# Tuning a minibinder against a bacterial HEPN domain protein

The target is a bacterial HEPN domain protein: MQMHDAWLKKAHSDLLIAKKLFDLNELDLFDGAAYHTQQCAEKAFKSYLAYKKQNIEKTHNLVLLVKLCSQYDAEFESLLNISAILNPYSIKFRYPDDVMVPEKSDLKEAIDSAEVIFKFIKKKISEFNTGQGSIFRKL

The starting minibinder is: EDFRVPSFRYRGRGGEVYRFRIRIRFDPSDSDSDSENKLTINGQRIEITEFKSENGSREATSSEPKYVVNRLKALFSSN

Co-folded model of the target and the binder:
Amino acid sequence: MQMHDAWLKKAHSDLLIAKKLFDLNELDLFDGAAYHTQQCAEKAFKSYLAYKKQNIEKTHNLVLLVKLCSQYDAEFESLLNISAILNPYSIKFRYPDDVMVPEKSDLKEAIDSAEVIFKFIKKKISEFNTGQGSIFRKL
Amino acid sequence: EDFRVPSFRYRGRGGEVYRFRIRIRFDPSDSDSDSENKLTINGQRIEITEFKSENGSREATSSEPKYVVNRLKALFSSN
């Protein structure tokens, strides 16, 4: 399994976790669900950069990542707005009683945005592998 | 132009719960800066607005929004 496949699999796992936490509809889980929406997008962008054989920066900044991807494909610019919305969800507080919890409607939007990013990148990678016998077909 | 305005609840160290909104826009010509309720980093403008106690209209001090600004700044400055 190539490195970009590993990133994309982990991104998909984060999306599924966020959706399951949302479906439980428990307020104490919403910050965790939101975190996983940002992680899904981060890992999806890193999957694309690995697919382009680039060094992967150790960053949580989705705006930086989408700008790096757009150097190879300008269509990534269409993801800037939803990436910026997800960016704050990676915030980590110093103490466990300092928490930032999204409203339910904003969490739903975060999940939808993460899914848009994931599907966009999955499609971009599979477009280049069509007809090549890519192992991507088994994912 | 301004992007989405998500709402959050934040519980501070004293146990008080606040609500606030985040306004986000891009301007690649903007220099990095920060203030009590605003952060510009890598062309992304983030403004924290409507910061108030969940139990009413009690206004937060400037330290509560600034704490959130400082955490966001640390997050995006780590590379």

All structures and binding outcomes described here come from computation, and none has been measured.

## The binder's helix and the loop at position 42

The first mutant changes binder leucine 75 to glutamate, and it ranks about the same. Leu75 rests against target His60 and Ser90, whereas glutamate meets target Phe93 and sits near the like charge of Asp98. A new salt bridge from binder Arg71 to that aspartate may offset the repulsion. The starting sequence remains the working design.

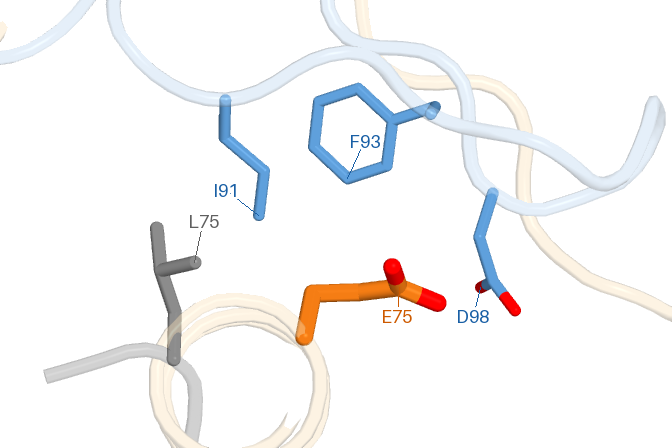
Leucine 75 to glutamate, with the old side chain in gray overlaid on the new pose, the new one in orange, and target Ile91, Phe93 and Asp98 in blue. Throughout, dashed lines are the polar contacts of just the one model drawn; the text counts only contacts that most of the models share.

Changing binder asparagine 42 to glycine gives higher predicted affinity. This loop residue's backbone hydrogen bond moves from target Lys67 to Asn61, and binder Gln44 gains one to the backbone of target Ala84. Glycine allows unusual backbone angles, which may help the loop settle. It joins the working design.

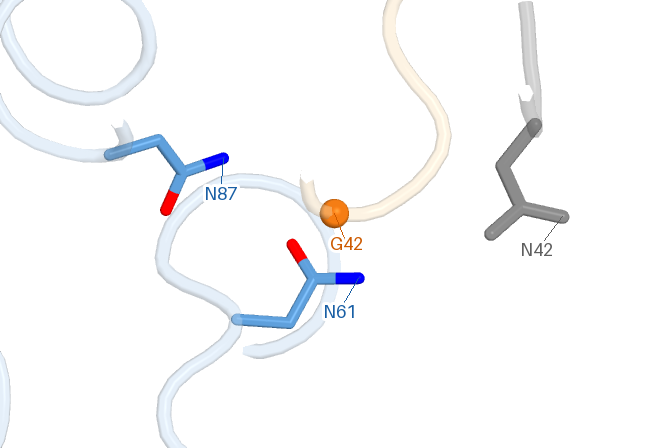
Asparagine 42 to glycine, overlaid near target Asn61 and Asn87.

The next mutant pairs glycine 12 to alanine with phenylalanine 76 to leucine, and it is predicted to bind better. Binder residue 12 only grazes target Asp97 and Asp98 in either form. On the helix, Phe76 touches target Ile91, while leucine fits against Asn61 and Asn87 and makes a backbone hydrogen bond to Asn61. The binder also shifts, bringing its Tyr10 against target Phe93 and its Arg13 against target Tyr95. Both mutations are kept, though their effects cannot be separated.

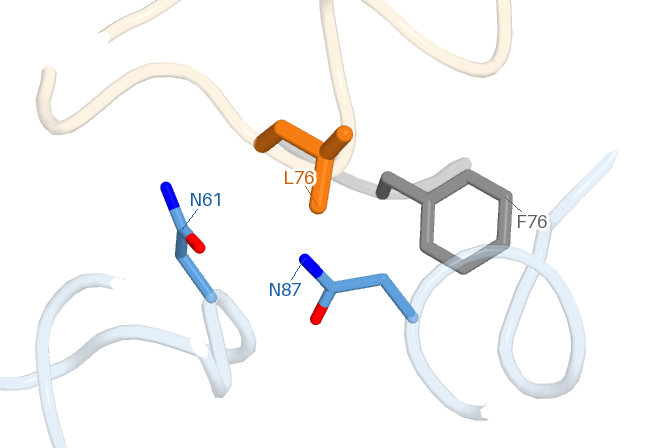
Phenylalanine 76 to leucine, overlaid near target Asn61 and Asn87.

## Around target His60 and Ser90

Together, glutamine 44 to phenylalanine and leucine 75 to valine rank lower than the working design. Binder Phe44 touches target Val63 and Ala84 but cannot supply glutamine's side-chain hydrogen bonds to Ala84 and Asn87. Binder Val75 retains leucine's target neighbors and adds Lys92. Neither mutation is kept.

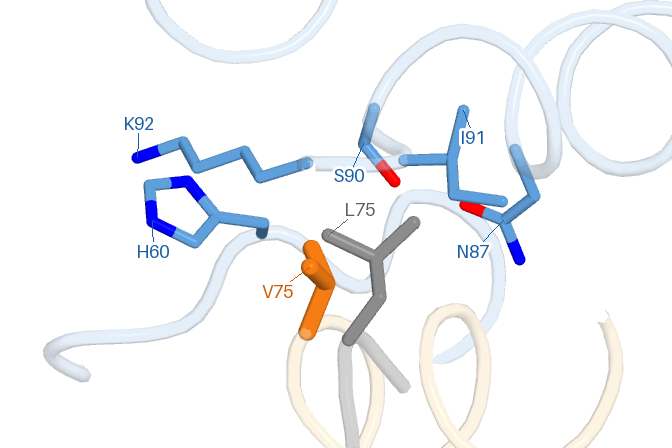
Leucine 75 to valine in the double mutant, with target His60, Ser90, Ile91 and Lys92.

On its own, leucine 75 to valine is predicted to bind far worse. The shorter side chain reaches target His60 and Ser90 but loses Ile91. Valine also branches next to the backbone, which tends to suit helices poorly. The milder result for the preceding pair suggests that binder Phe44 partly compensates there.

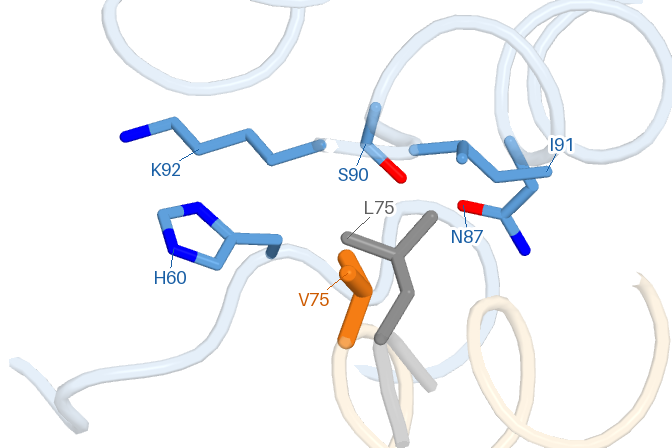
Leucine 75 to valine alone, with target His60, Ser90 and Ile91.

Predicted affinity is also lower for leucine 75 to isoleucine, which keeps target His60 and Ser90 but trades Ile91 for Lys92. Isoleucine shares valine's early branch, while leucine and the previously tolerated glutamate do not, so shape may matter more here than hydrophobicity. Binder Leu75 stays.

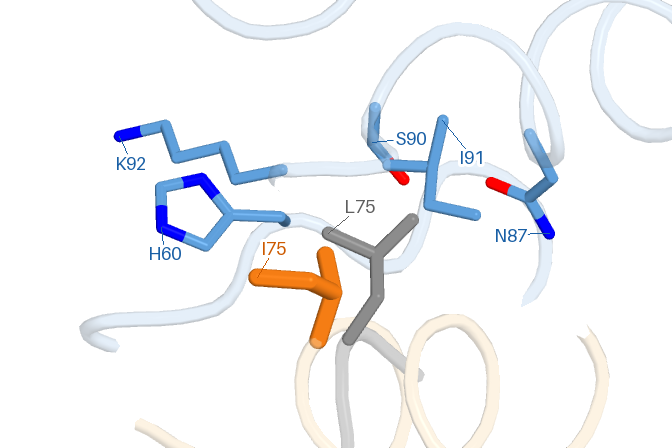
Leucine 75 to isoleucine, beside target His60, Ser90, Ile91 and Lys92.

Combining arginine 9 to glutamine with leucine 75 to methionine ranks far lower. In the working design, Arg9 pairs its backbone with target Val101. The mutant cannot be placed reliably on the target, so contacts cannot show which mutation is responsible, and both are dropped.

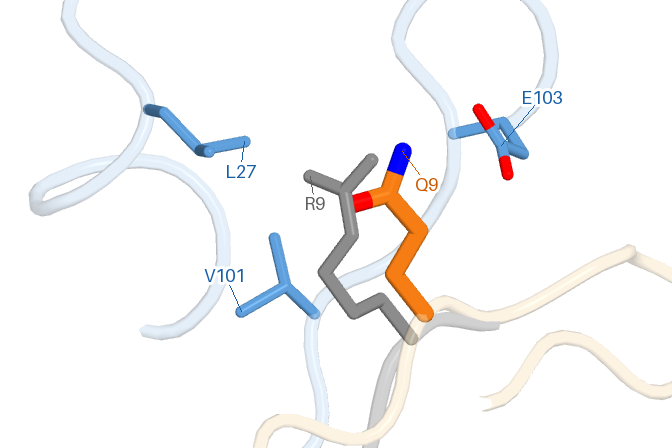
Arginine 9 to glutamine, near target Leu27, Val101 and Glu103.

## Around target Asn61 and Phe93

Changing binder glycine 42 to tryptophan is predicted to be harmful. The working design's loop now makes its backbone hydrogen bond to target Lys67, and tryptophan preserves this while adding contact with target Leu64. However, binder Gln44 loses its bond to target Ala84. Glycine stays, its flexibility plausibly worth more than extra packing.

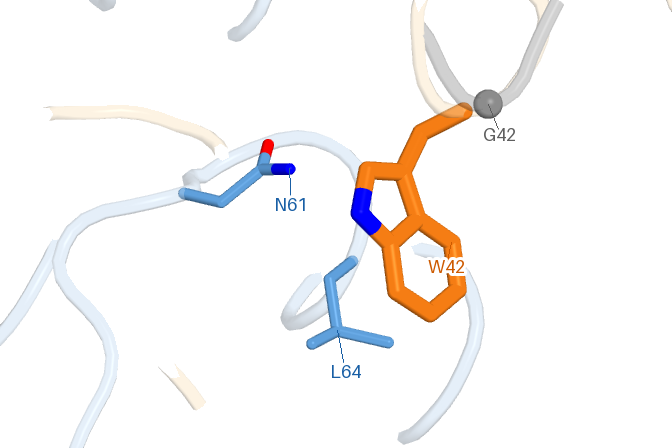
Glycine 42 to tryptophan, beside target Asn61 and Leu64.

With leucine 76 to isoleucine, predicted affinity is far lower. Binder Leu76 nestles against target Asn61 and Asn87, but its isomer yields no trustworthy complex. Branching near the backbone may disturb the helix or its fit, and leucine is retained.

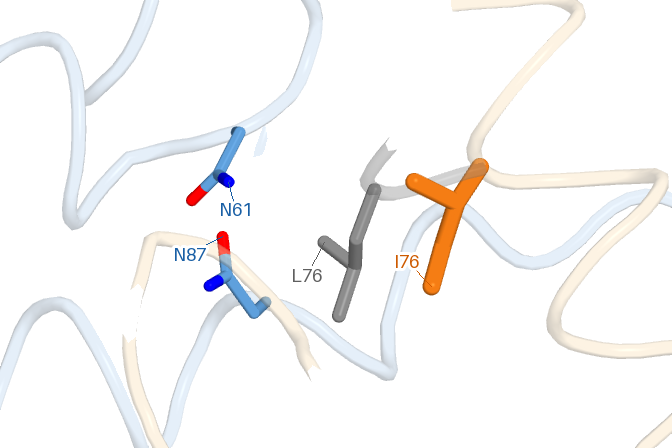
Leucine 76 to isoleucine, laid onto the earlier pose beside target Asn61 and Asn87.

Elsewhere on the binder's helix, tyrosine 67 to asparagine ranks lower. Tyrosine lies against target Phe93 and hydrogen-bonds to target Asp98 and the backbone of Arg94. Asparagine only brushes Phe93 and Asp98, probably because it is too short to span the gap, so tyrosine stays.

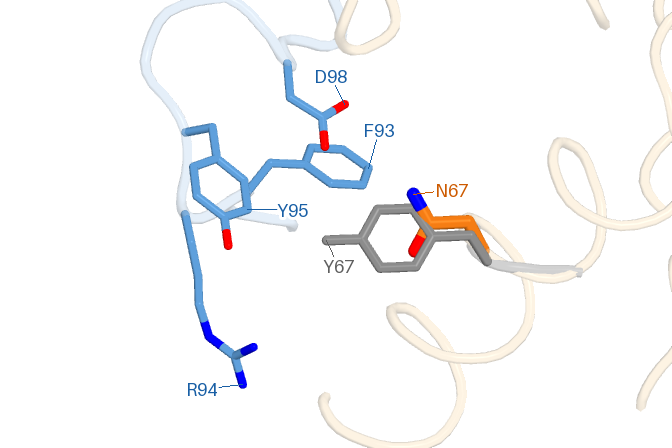
Tyrosine 67 to asparagine, with target Phe93, Arg94, Tyr95 and Asp98.

## Along the target from Tyr95 to Val99

A mutant carrying alanine 12 to glycine and glutamine 44 to tryptophan is predicted to bind far worse. Binder Ala12 has little target contact, whereas Gln44 hydrogen-bonds to target Ala84 and Asn87. Replacing that amide with a bulky ring could be costly, but the mutant's placement is uncertain and neither change is tested alone. Both are discarded.

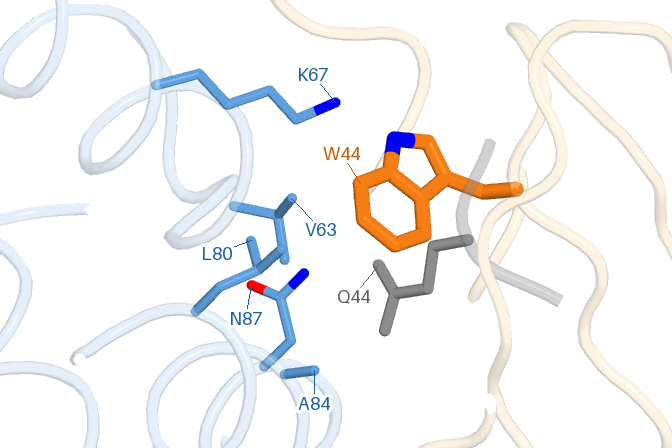
Glutamine 44 to tryptophan, among target Val63, Lys67, Leu80, Ala84 and Asn87.

Changing arginine 11 to lysine ranks far lower. Binder Arg11 pairs backbone to backbone with target Val99. Lysine could in principle preserve both that bond and the charge, yet no dependable binding arrangement emerges. The contacts do not explain this result, and arginine remains.

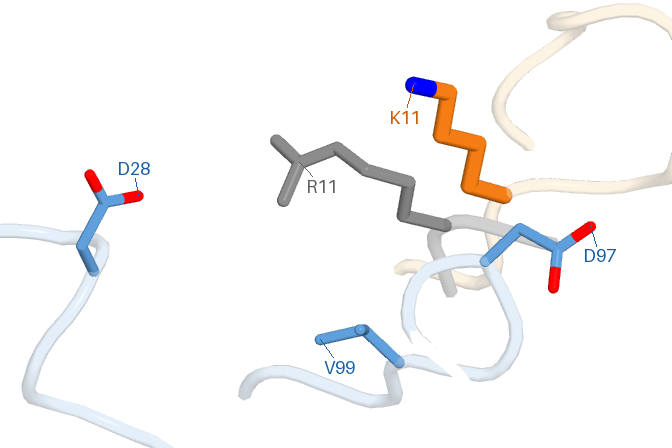
Arginine 11 to lysine, near target Asp28, Asp97 and Val99.

In the adjoining binder loop, arginine 13 to asparagine is predicted to be very harmful. Arginine leans on target Tyr95 and makes a backbone hydrogen bond to Asp98. A shorter side chain may miss the ring, although the modelled complex is too uncertain to tell. The mutation is dropped.

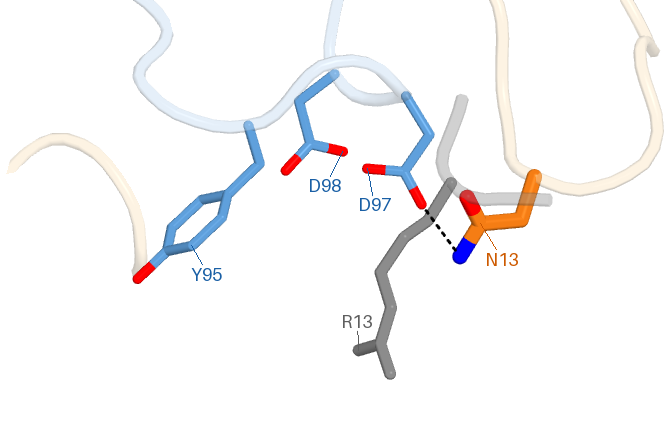
Arginine 13 to asparagine, with target Tyr95, Asp97 and Asp98.

Tyrosine 67 to histidine, together with leucine 75 to phenylalanine, gives far lower predicted affinity. Binder His67 still bonds to target Asp98 but loses Phe93 and Arg94, while Phe75 keeps leucine's partners. Hydrogen bonds also disappear at binder positions 13, 42 and 44, suggesting a wider disturbance. Neither change can be blamed alone, and neither is kept.

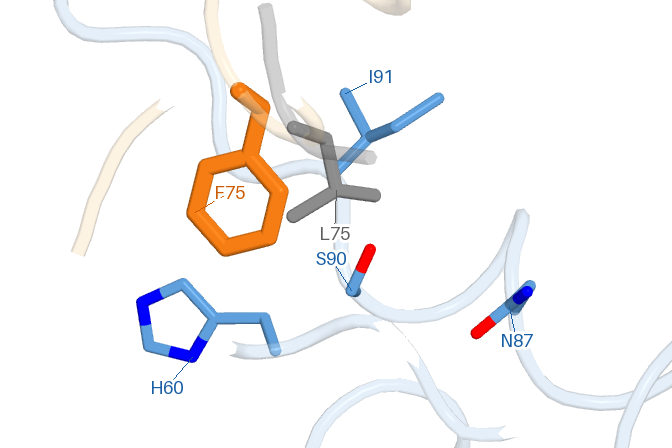
Leucine 75 to phenylalanine, beside target His60, Asn87, Ser90 and Ile91.

The binder with arginine 13 to serine is predicted to bind worse. Serine maintains the backbone hydrogen bond to target Asp98 but loses contact with Tyr95. Alongside the asparagine result, this suggests that arginine's long side chain is useful against the aromatic ring, and it stays.

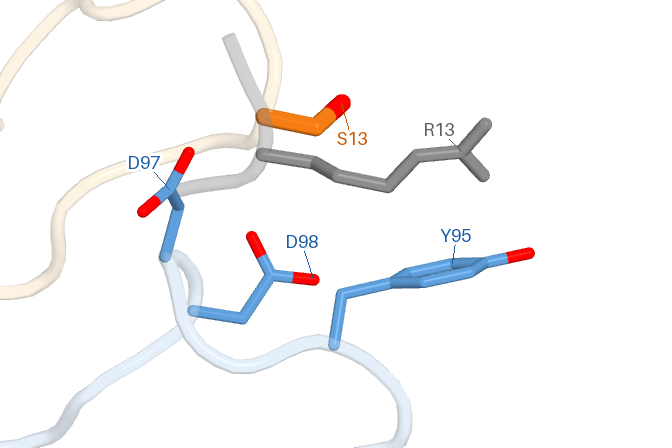
Arginine 13 to serine, with target Tyr95, Asp97 and Asp98.

## The binder's sheet and tail

On the binder's first strand, proline 6 to leucine ranks higher. Proline touches target Asp106, whereas leucine reaches the hydrophobic target residue Ile85. The gain may reflect better matched packing, or a backbone more comfortable in a strand once proline's ring is gone. Leu6 enters the working design.

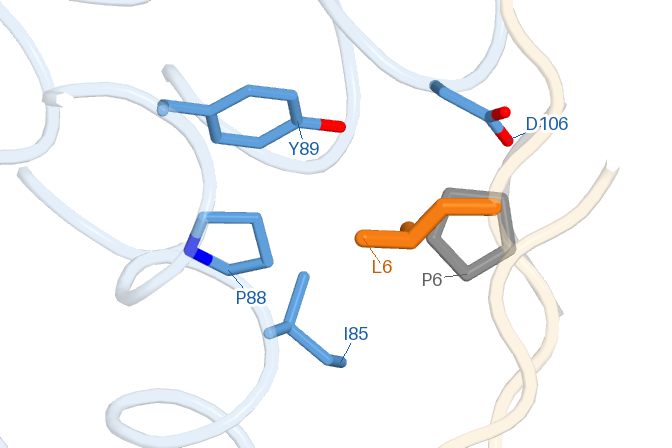
Proline 6 to leucine, near target Ile85, Pro88, Tyr89 and Asp106.

Predicted affinity is lower when arginine 9 to histidine accompanies phenylalanine 26 to isoleucine. Binder His9 preserves the backbone pairing with target Val101. Binder Ile26 holds target Val63 and Leu80 but gives up Asn81 and Ala84, and binder Gly42 and Gln44 lose hydrogen bonds. Reduced coverage by the smaller side chain is one possible cause, though histidine may contribute. The pair is set aside.

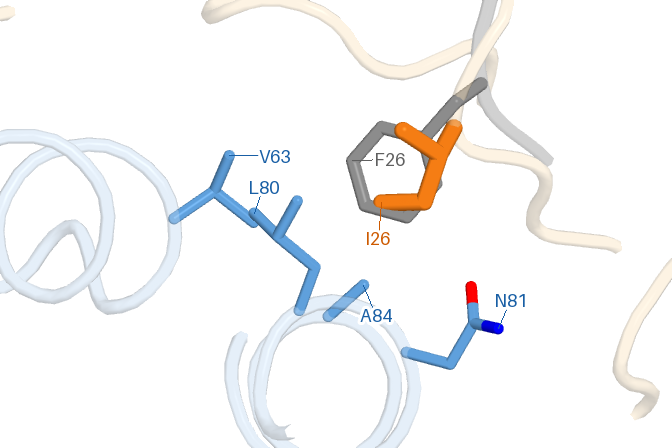
Phenylalanine 26 to isoleucine, with target Val63, Leu80, Asn81 and Ala84.

Isoleucine 41 to valine and serine 78 to proline are jointly predicted to be helpful. Binder Val41 just skims target Asn61, where isoleucine has no consistent contact. Binder Pro78 loses serine's faint contact with target Thr59 and Leu64. These marginal changes do not explain the gain, but both mutations are carried forward.

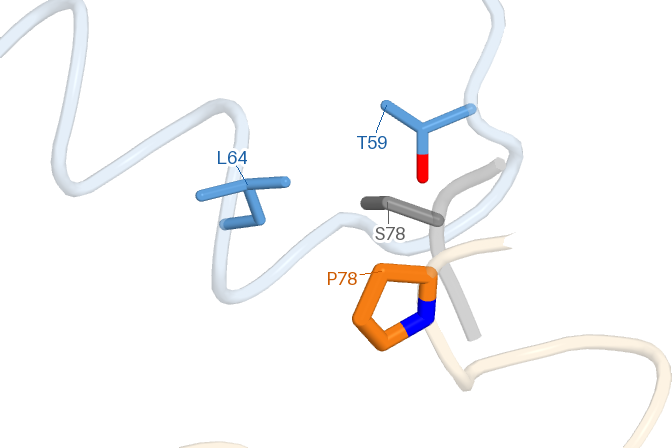
Serine 78 to proline, near target Thr59 and Leu64.

## The whole interface

The best design carries Leu6, Ala12, Val41, Gly42, Leu76 and Pro78. It is predicted to bind far better than the start, with a confidently modelled interface.

Its sequence is: EDFRVLSFRYRARGGEVYRFRIRIRFDPSDSDSDSENKLTVGGQRIEITEFKSENGSREATSSEPKYVVNRLKALLSPN

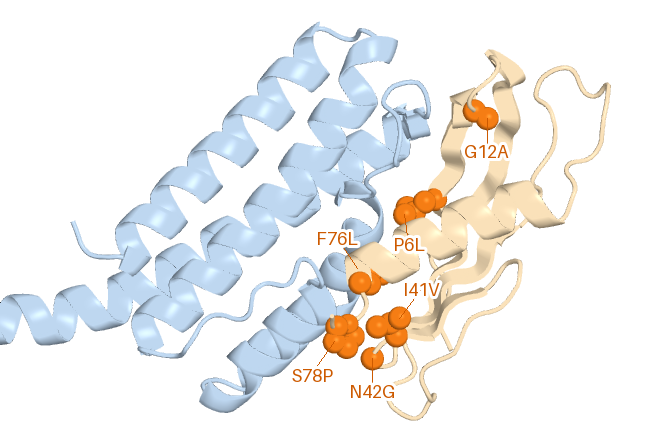
The final complex, with the target in pale blue, the binder in pale orange and side chains that differ from the start as orange spheres.

The predictions favor a binder strand whose positions 7, 9 and 11 pair with the backbone of target Glu103, Val101 and Val99. They prefer leucine at binder position 6, against target Ile85, and arginine at both 11 and 13, the latter reaching target Tyr95. Binder Phe8, Tyr10, Phe20, Ile22, Ile24, Phe26 and Leu72 provide aromatic and hydrophobic packing, and Arg4 forms salt bridges with target Asp106 and Glu109, although none of these is tested alone.

On the binder's helix, the predictions favor tyrosine at 67, combining a ring for target Phe93 with hydrogen bonding, and leucines at 75 and 76. Nearby, the best designs keep a flexible glycine at 42 and a hydrogen-bonding glutamine at 44. The predictions argue against branching next to the backbone at 75 or 76, shorter side chains at 13 or 67, a bulky ring at 42, and even the seemingly conservative lysine at 11.